# A nanobody against a Bartonella RelE/ParE family toxin

A tryptophan stood out on one helix of the target, a large aromatic ring about a turn beyond a pair of glutamates. The target was a type II toxin-antitoxin system RelE/ParE family toxin from an unclassified Bartonella, or possibly one domain of it, and the binder was a 125-residue nanobody.

Target sequence: MAYQLTPQAEQDLEEIWHFGAQTWSENQADKYLDELVSVFELISIMPNLAPLRHNFEPPVHIHVHHQHVIIYNLVGENIVIIRILGGKQNWPVLLKELDF

Starting nanobody: DVQLVESGGGLVQPGGSLRLSCAASGRTRRIRSIGWFRQAPGKEREFVVAIRWRSGKQDAVSLEGRFTISRDNAKNTVYLQINSLRPEDTAVYYCASRSRFQGGLSRNPEDYKYWGQGTLVTVSS

The predicted pose of the binder on its target:
């Protein structure tokens, strides 16, 4: 499978990078972003690594990597990365603010 | 945004060699990889070679062994070396960048977000 990111997921990654660059360094922010992309590649190989969560509408897959929650679905033969949110944020509430 | 500028095209004889340059500017931290494509008149764009951006490891994939790729990280520039040039290599050569948020190397032009304007290579006897 291949993967794609929503515009919101791309924005989430930019914000994660900016936070990391301000908090640690640009080099460390770059390394963490590369880790996240590697996780997207892993999800593309093993799309059911995280179970589908039916308590959301529509249902979504949720994968945790360090301090972030990667929210995705399968669309046809592709993985769509919907959001990447902070693990300490109230992401179930934030998801309900999205217009799916 | 990322801007890409190709240079080094020109007229060459069959059997010769040519080195094309792709200089990147702007938000170059957003580049995952650089690919070279070519388009001959009346044909679709064809993958030539791609390389990872700023990786310490020189991961590259090419159409065939006559095409090699290298990078100069200090100059934000990628080079395409074309050896043993043939008349069928005549084309406009484009460099393109793949977003850092996307996967690794790709042969598919639809996976590339930013494109240069191209540089013409003409191989004639």
């Amino acid at each position: 499978m291949a993967y794609q990111l929503t515009p919101q997921a791309e924005q989430d990654l930019e914000e994660i990078w900016h936070f990391g660059a301000q908090t640690w360094s640009e080099n460390q922010a770059d390394k963490y972003l590369d880790e996240l992309v590697s996780v997207f590649e892993l999800i593309s190989i093993m799309p059911n690594l995280a179970p589908l969560r039916h308590n959301f509408e529509p249902p979504v897959h949720i994968h945790v990597h360090h301090q972030h929650v990667i929210i995705y679905n399968l669309v046809g033969e592709n993985i769509v990365i919907i959001r990447i949110l902070g693990g300490k944020q109230n992401w179930p509430v934030l998801l309900k603010e999205l217009d799916f | 945004d990322v801007q890409l500028v190709e240079s080094g095209g020109g007229l060459v004889q069959p059997g010769g060699s040519l080195r094309l340059s792709c200089a990147a500017s702007g938000r170059t931290r957003r580049i995952r990889s650089i690919g070279w494509f070519r388009q001959a008149p009346g044909k679709e764009r064809e993958f030539v070679v791609a390389i990872r951006w700023r990786s310490g490891k020189q991961d590259a994939v090419s159409l065939e062994g006559r095409f090699t790729i290298s990078r100069d990280n200090a100059k934000n520039t990628v080079y395409l070396q074309i050896n043993s040039l043939r008349p069928e290599d005549t084309a406009v050569y484009y460099c393109a960048s793949r977003s850092r948020f996307q996967g690794g190397l790709s042969r598919n032009p639809e996976d590339y977000k930013y494109w240069g304007q191209g540089t013409l290579v003409t191989v004639s006897s």

All structures and binding effects were computed predictions, not measurements. Residues were numbered sequentially along each chain, without an antibody numbering scheme.

## The CDR1 and CDR3 loops

Round 1 made the nanobody edit Arg29Lys in CDR1, and predicted binding was weaker than for the starting design. Neither version could be placed reliably on the toxin, so contacts offered no explanation. The start remained the running best.

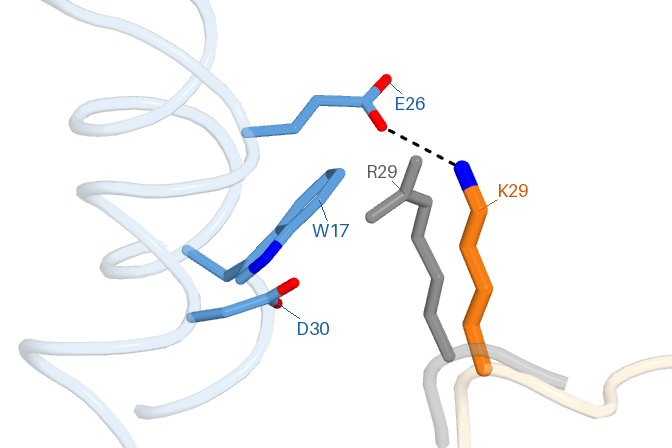
Arg29Lys is shown with the old side chain in gray, the new one in orange, and target residues Trp17, Glu26 and Asp30 in blue. Only one of the repeated predictions is pictured each time, with dashes for its possible hydrogen bonds; some don't hold up in repeat predictions, and the text doesn't count them.

Round 2 combined Gln102Tyr and Gly103Arg in CDR3; predicted affinity increased greatly, and this became the running best. A well-defined complex now appeared. Tyr102 lay against the target's strand residues Tyr3 and Leu5 and hydrogen-bonded to the Leu5 backbone. Arg103 rested on the target's helical Val37 and Glu41, with hydrogen bonds to Ser38 and the Asp34 backbone. Bridging strand and helix plausibly anchored the loop, though neither edit could be credited alone.

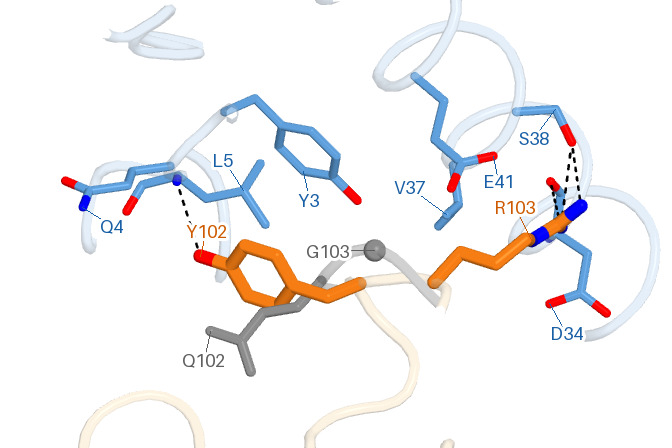
Gln102Tyr and Gly103Arg are shown with target residues Tyr3, Gln4, Leu5, Asp34, Val37, Ser38 and Glu41.

In round 3, Arg32Lys with Arg103Gln was predicted to be deleterious and was discarded. Arg32 in CDR1 had formed a salt bridge with the target's Asp34, whereas lysine found no lasting partner. Gln103 kept the contacts with Val37, Ser38 and Glu41 but lost the bond to the Asp34 backbone. Either edit could have been responsible.

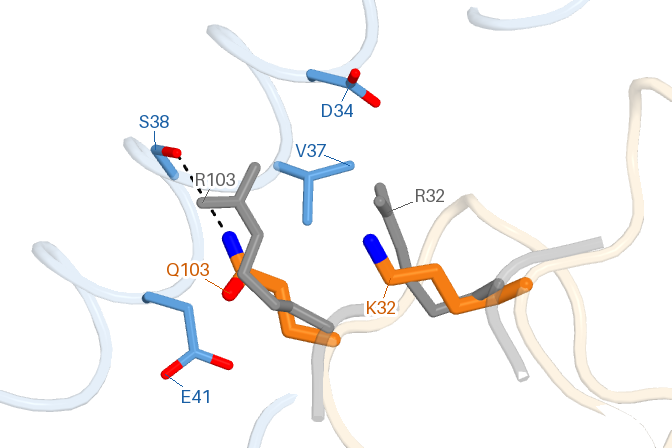
Arg32Lys and Arg103Gln appear beside target residues Asp34, Val37, Ser38 and Glu41.

## The acidic patch and the leucine-lined pocket

Round 4 paired Arg29Gly with Phe101Trp, and predicted binding was much weaker. Glycine gave up Arg29's salt bridges to the target's Glu26 and Asp30 and its hydrogen bond to Asn27. Phe101 had nestled among the target's Leu5, Glu10, Leu13, Glu14 and Leu33. Tryptophan lost Leu5, and the neighboring binder residue Arg100 came away from Leu33. The larger ring may have fitted poorly, but its effect could not be separated from the glycine's. Both edits were dropped.

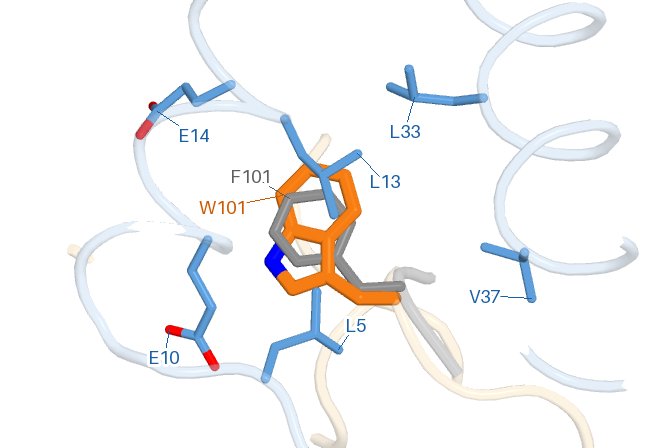
Phe101Trp is shown among target residues Leu5, Glu10, Leu13, Glu14, Leu33 and Val37.

Round 5 repeated Arg29Lys on the round 2 design: predicted affinity decreased, and arginine stayed. Despite its positive charge, lysine held none of the contacts with the target's Glu26, Asn27 and Asp30. This patch probably suited arginine's broad guanidinium group, which can donate hydrogen bonds in several directions at once.

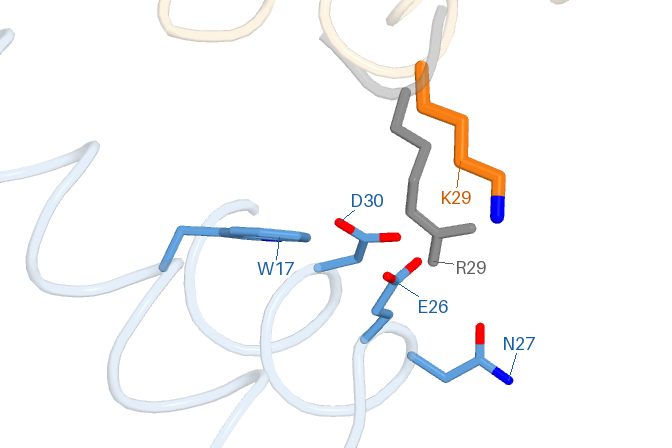
Arg29Lys appears with target residues Trp17, Glu26, Asn27 and Asp30.

With Phe101Asn alone, in round 6, predicted affinity decreased sharply, and the edit was rejected. Phenylalanine had occupied the leucine-lined pocket while its backbone hydrogen-bonded to the target's Tyr3. With asparagine, the nanobody no longer had a dependable position at all. A small polar amide presumably could not replace the ring's hydrophobic packing.

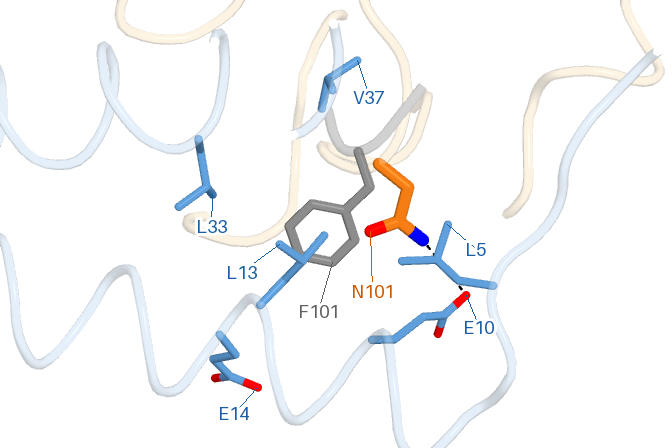
Phe101Asn is drawn with target residues Leu5, Glu10, Leu13, Glu14, Leu33 and Val37.

## Around the target's Trp17 and Glu14

Round 7 introduced Arg27His and Arg30Met, a pair predicted to be beneficial and carried into the running best. Arg27 had only grazed the target's Glu14, and histidine made no persistent contact. Position 30 exchanged a salt bridge with Glu14 for packing against the target's Trp17 and Leu33. Flexible, nonpolar methionine suits an aromatic face, making it the likelier contributor, although it was not tested alone.

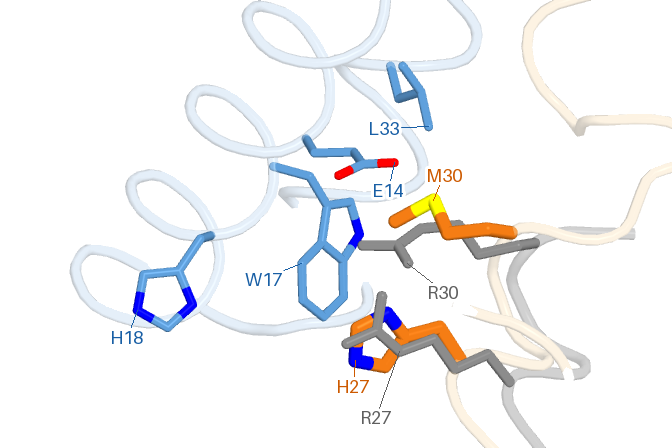
Arg27His and Arg30Met are shown with target residues Glu14, Trp17, His18 and Leu33.

Met30Leu and Phe101Leu followed in round 8, with far weaker predicted binding, so neither was kept. Leu30 still touched the target's Trp17 but no longer reached Leu33. Leu101 preserved the backbone bond to Tyr3 and most of the pocket contacts, but lost Glu14. Both replacements were hydrophobic, which suggested that reach and shape also mattered in at least one position.

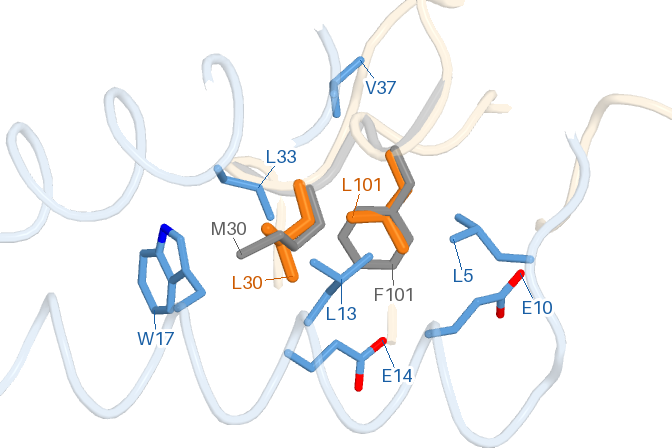
Met30Leu and Phe101Leu appear among target residues Leu5, Glu10, Leu13, Glu14, Trp17 and Leu33.

Round 9 tried Arg32Lys with Lys113Arg; predicted affinity decreased, leaving the running best unchanged. Lys32 again failed to hold the target's Asp34. In CDR3, Arg113 kept lysine's salt bridge to the target's Glu10, packed against that residue and also paired with Glu14. Those added contacts did not translate into a net gain.

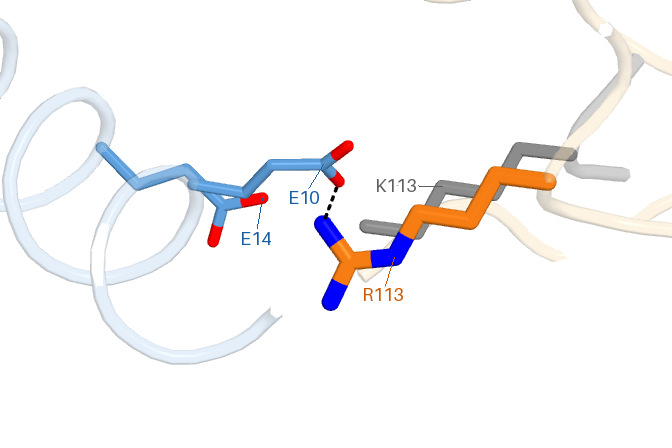
Lys113Arg is shown beside target residues Glu10 and Glu14.

## The target strand and the helix bearing Val37

In round 10, Phe101Ile and Tyr102Ile together were predicted to be strongly deleterious and were set aside. The aromatic pair had covered the pocket and the target's Tyr3, Gln4 and Leu5, and without it no reliable binding arrangement emerged. Short, beta-branched side chains probably could not reproduce that broad surface, though each edit's share was unresolved.

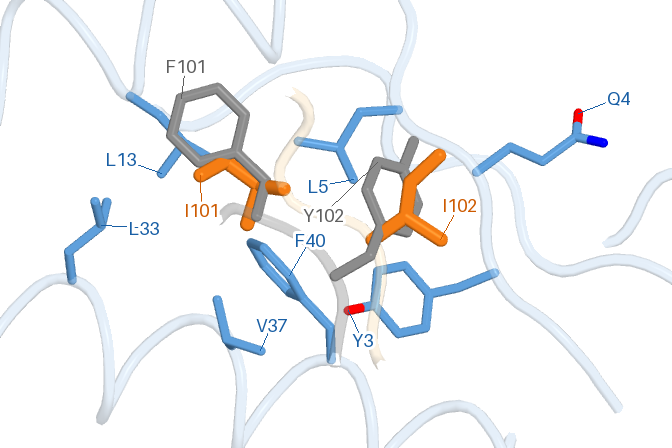
Phe101Ile and Tyr102Ile are drawn with target residues Tyr3, Gln4, Leu5, Leu13, Leu33, Val37 and Phe40.

Round 11 tested Arg32His with Arg103Asn, and predicted binding was about the same, so the running best stood. Histidine lost the salt bridge to the target's Asp34. Arg103, which by now also formed a salt bridge with Glu41, gave way to an asparagine that merely brushed Tyr3, Val37 and Glu41. The contacts did not explain why these losses were tolerated.

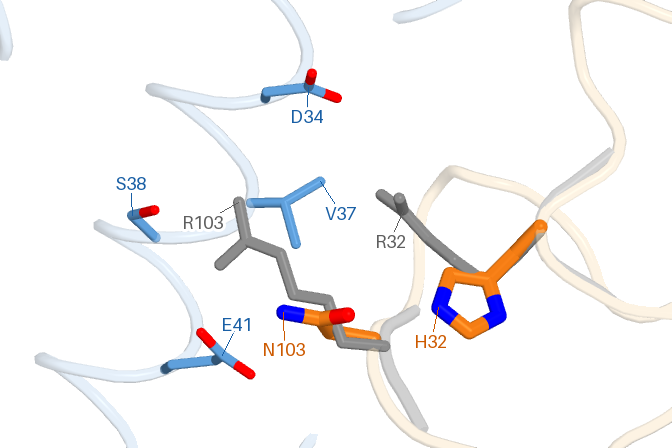
Arg32His and Arg103Asn appear with target residues Asp34, Val37, Ser38 and Glu41.

Round 12 made Arg103Pro alone; predicted binding was stronger, giving a new running best. Proline surrendered arginine's hydrogen bonds and salt bridge, stayed against the target's Val37 and Glu41, and added packing with Tyr3. Its compact ring may have fitted between strand and helix while stiffening the loop, outweighing the lost polar contacts.

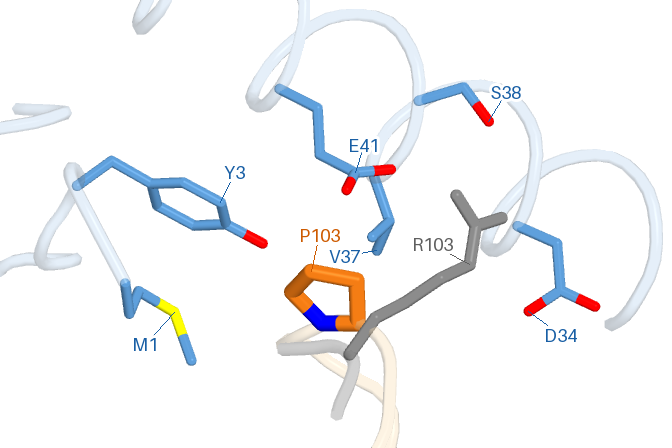
Arg103Pro is shown with target residues Met1, Tyr3, Asp34, Val37, Ser38 and Glu41.

## Glu10 and the other target carboxylates

His27Arg and Lys113Arg, in round 13, were predicted to be neutral together and were not adopted. Arg27 gained a salt bridge to the target's Glu14 that histidine had lacked, while Arg113 paired with Glu10 as lysine had. Surface salt bridges compete with water, which might explain why the extra one brought no clear gain.

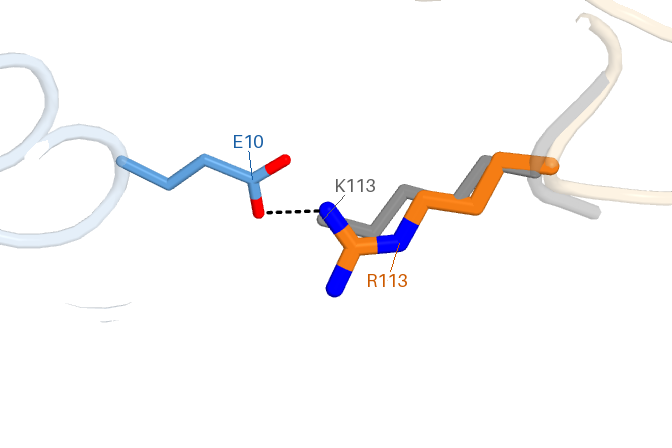
Lys113Arg is drawn next to target residue Glu10.

Round 14 isolated Lys113Arg, and predicted affinity was essentially unchanged, so lysine stayed. Either side chain formed the salt bridge to the target's Glu10. This pointed toward Arg32Lys as the liability in round 9, although the running best had changed since then.

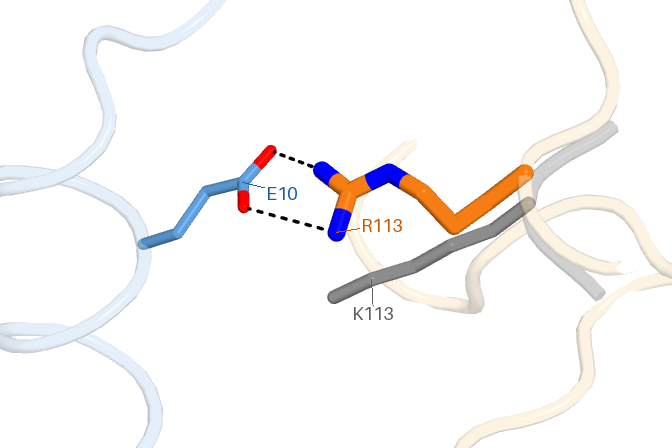
Target residue Glu10 is shown with the Lys113Arg edit.

In round 15, Lys113Ala was predicted to be neutral and was not carried forward. Alanine lost the salt bridge to the target's Glu10 and put nothing in its place, implying that this ion pair contributed little.

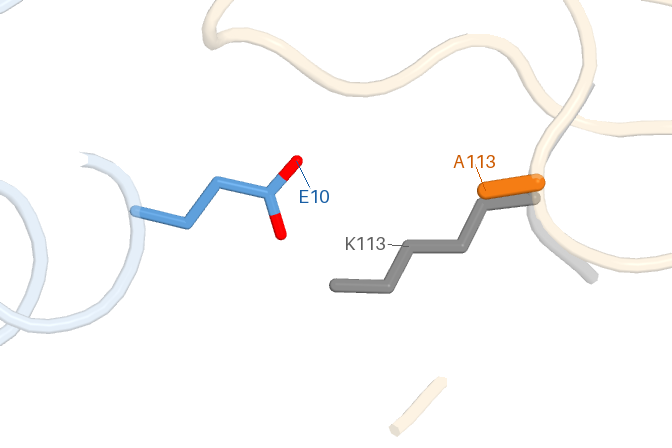
Lys113Ala appears beside target residue Glu10.

Round 16 combined Arg29Met with Lys113Phe, and predicted binding was weaker, so both were rejected. Met29 settled against the target's Trp17, abandoning arginine's network with Glu26, Asn27 and Asp30. Phe113 lost the pairing with Glu10. Since alanine had lost that pairing without evident cost, position 29 was the likelier cause, though a penalty from phenylalanine could not be excluded.

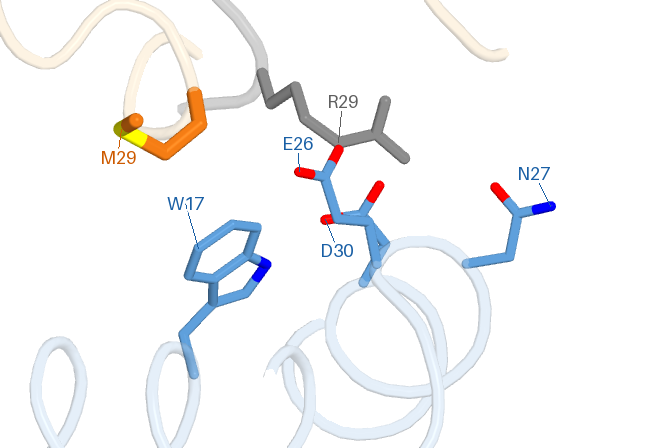
Arg29Met is shown with target residues Trp17, Glu26, Asn27 and Asp30.

## The whole interface

The best design overall came from round 12. It differed from the start by Arg27His, Arg30Met, Gln102Tyr and Gly103Pro, and had a confidently modelled interface and far stronger predicted binding.

Final nanobody: DVQLVESGGGLVQPGGSLRLSCAASGHTRMIRSIGWFRQAPGKEREFVVAIRWRSGKQDAVSLEGRFTISRDNAKNTVYLQINSLRPEDTAVYYCASRSRFYPGLSRNPEDYKYWGQGTLVTVSS

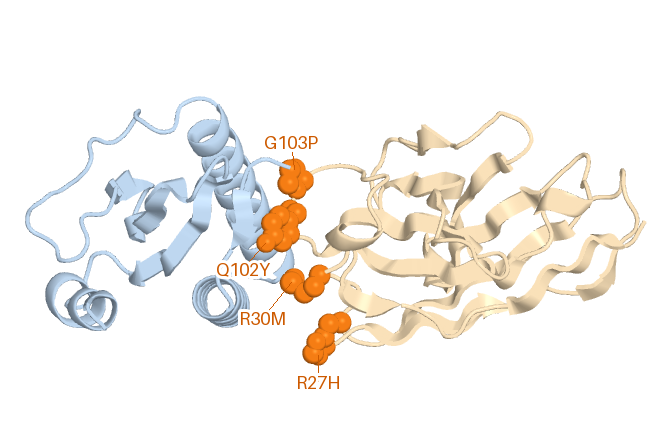
The final complex is shown with the target in pale blue, the binder in pale orange, and side chains that differ from the start as orange spheres.

The predictions favored an aromatic core in the binder's CDR3: Phe101 in the pocket formed around the target's Leu5, Leu13 and Leu33, and Tyr102 along the target strand, followed by compact Pro103 against Tyr3, Val37 and Glu41. In CDR1 they favored a long, nonpolar Met30 across the target's Trp17 and Leu33, although the evidence for Met30 and Tyr102 came from paired edits.

Among charged residues, the clearest preference was for Arg29 at the target's Glu26, Asn27 and Asp30. The binder's Arg100 paired with Asp30 and Asp34 but was never varied. Arg32 also engaged Asp34, with mixed evidence: designs carrying lysine there fared worse, while one carrying histidine held level. Positions 27 and 113 appeared permissive. The predictions argued against replacing Phe101, treating lysine as equivalent to arginine at positions 29 and 32, or counting on extra salt bridges to the target's Glu10 and Glu14.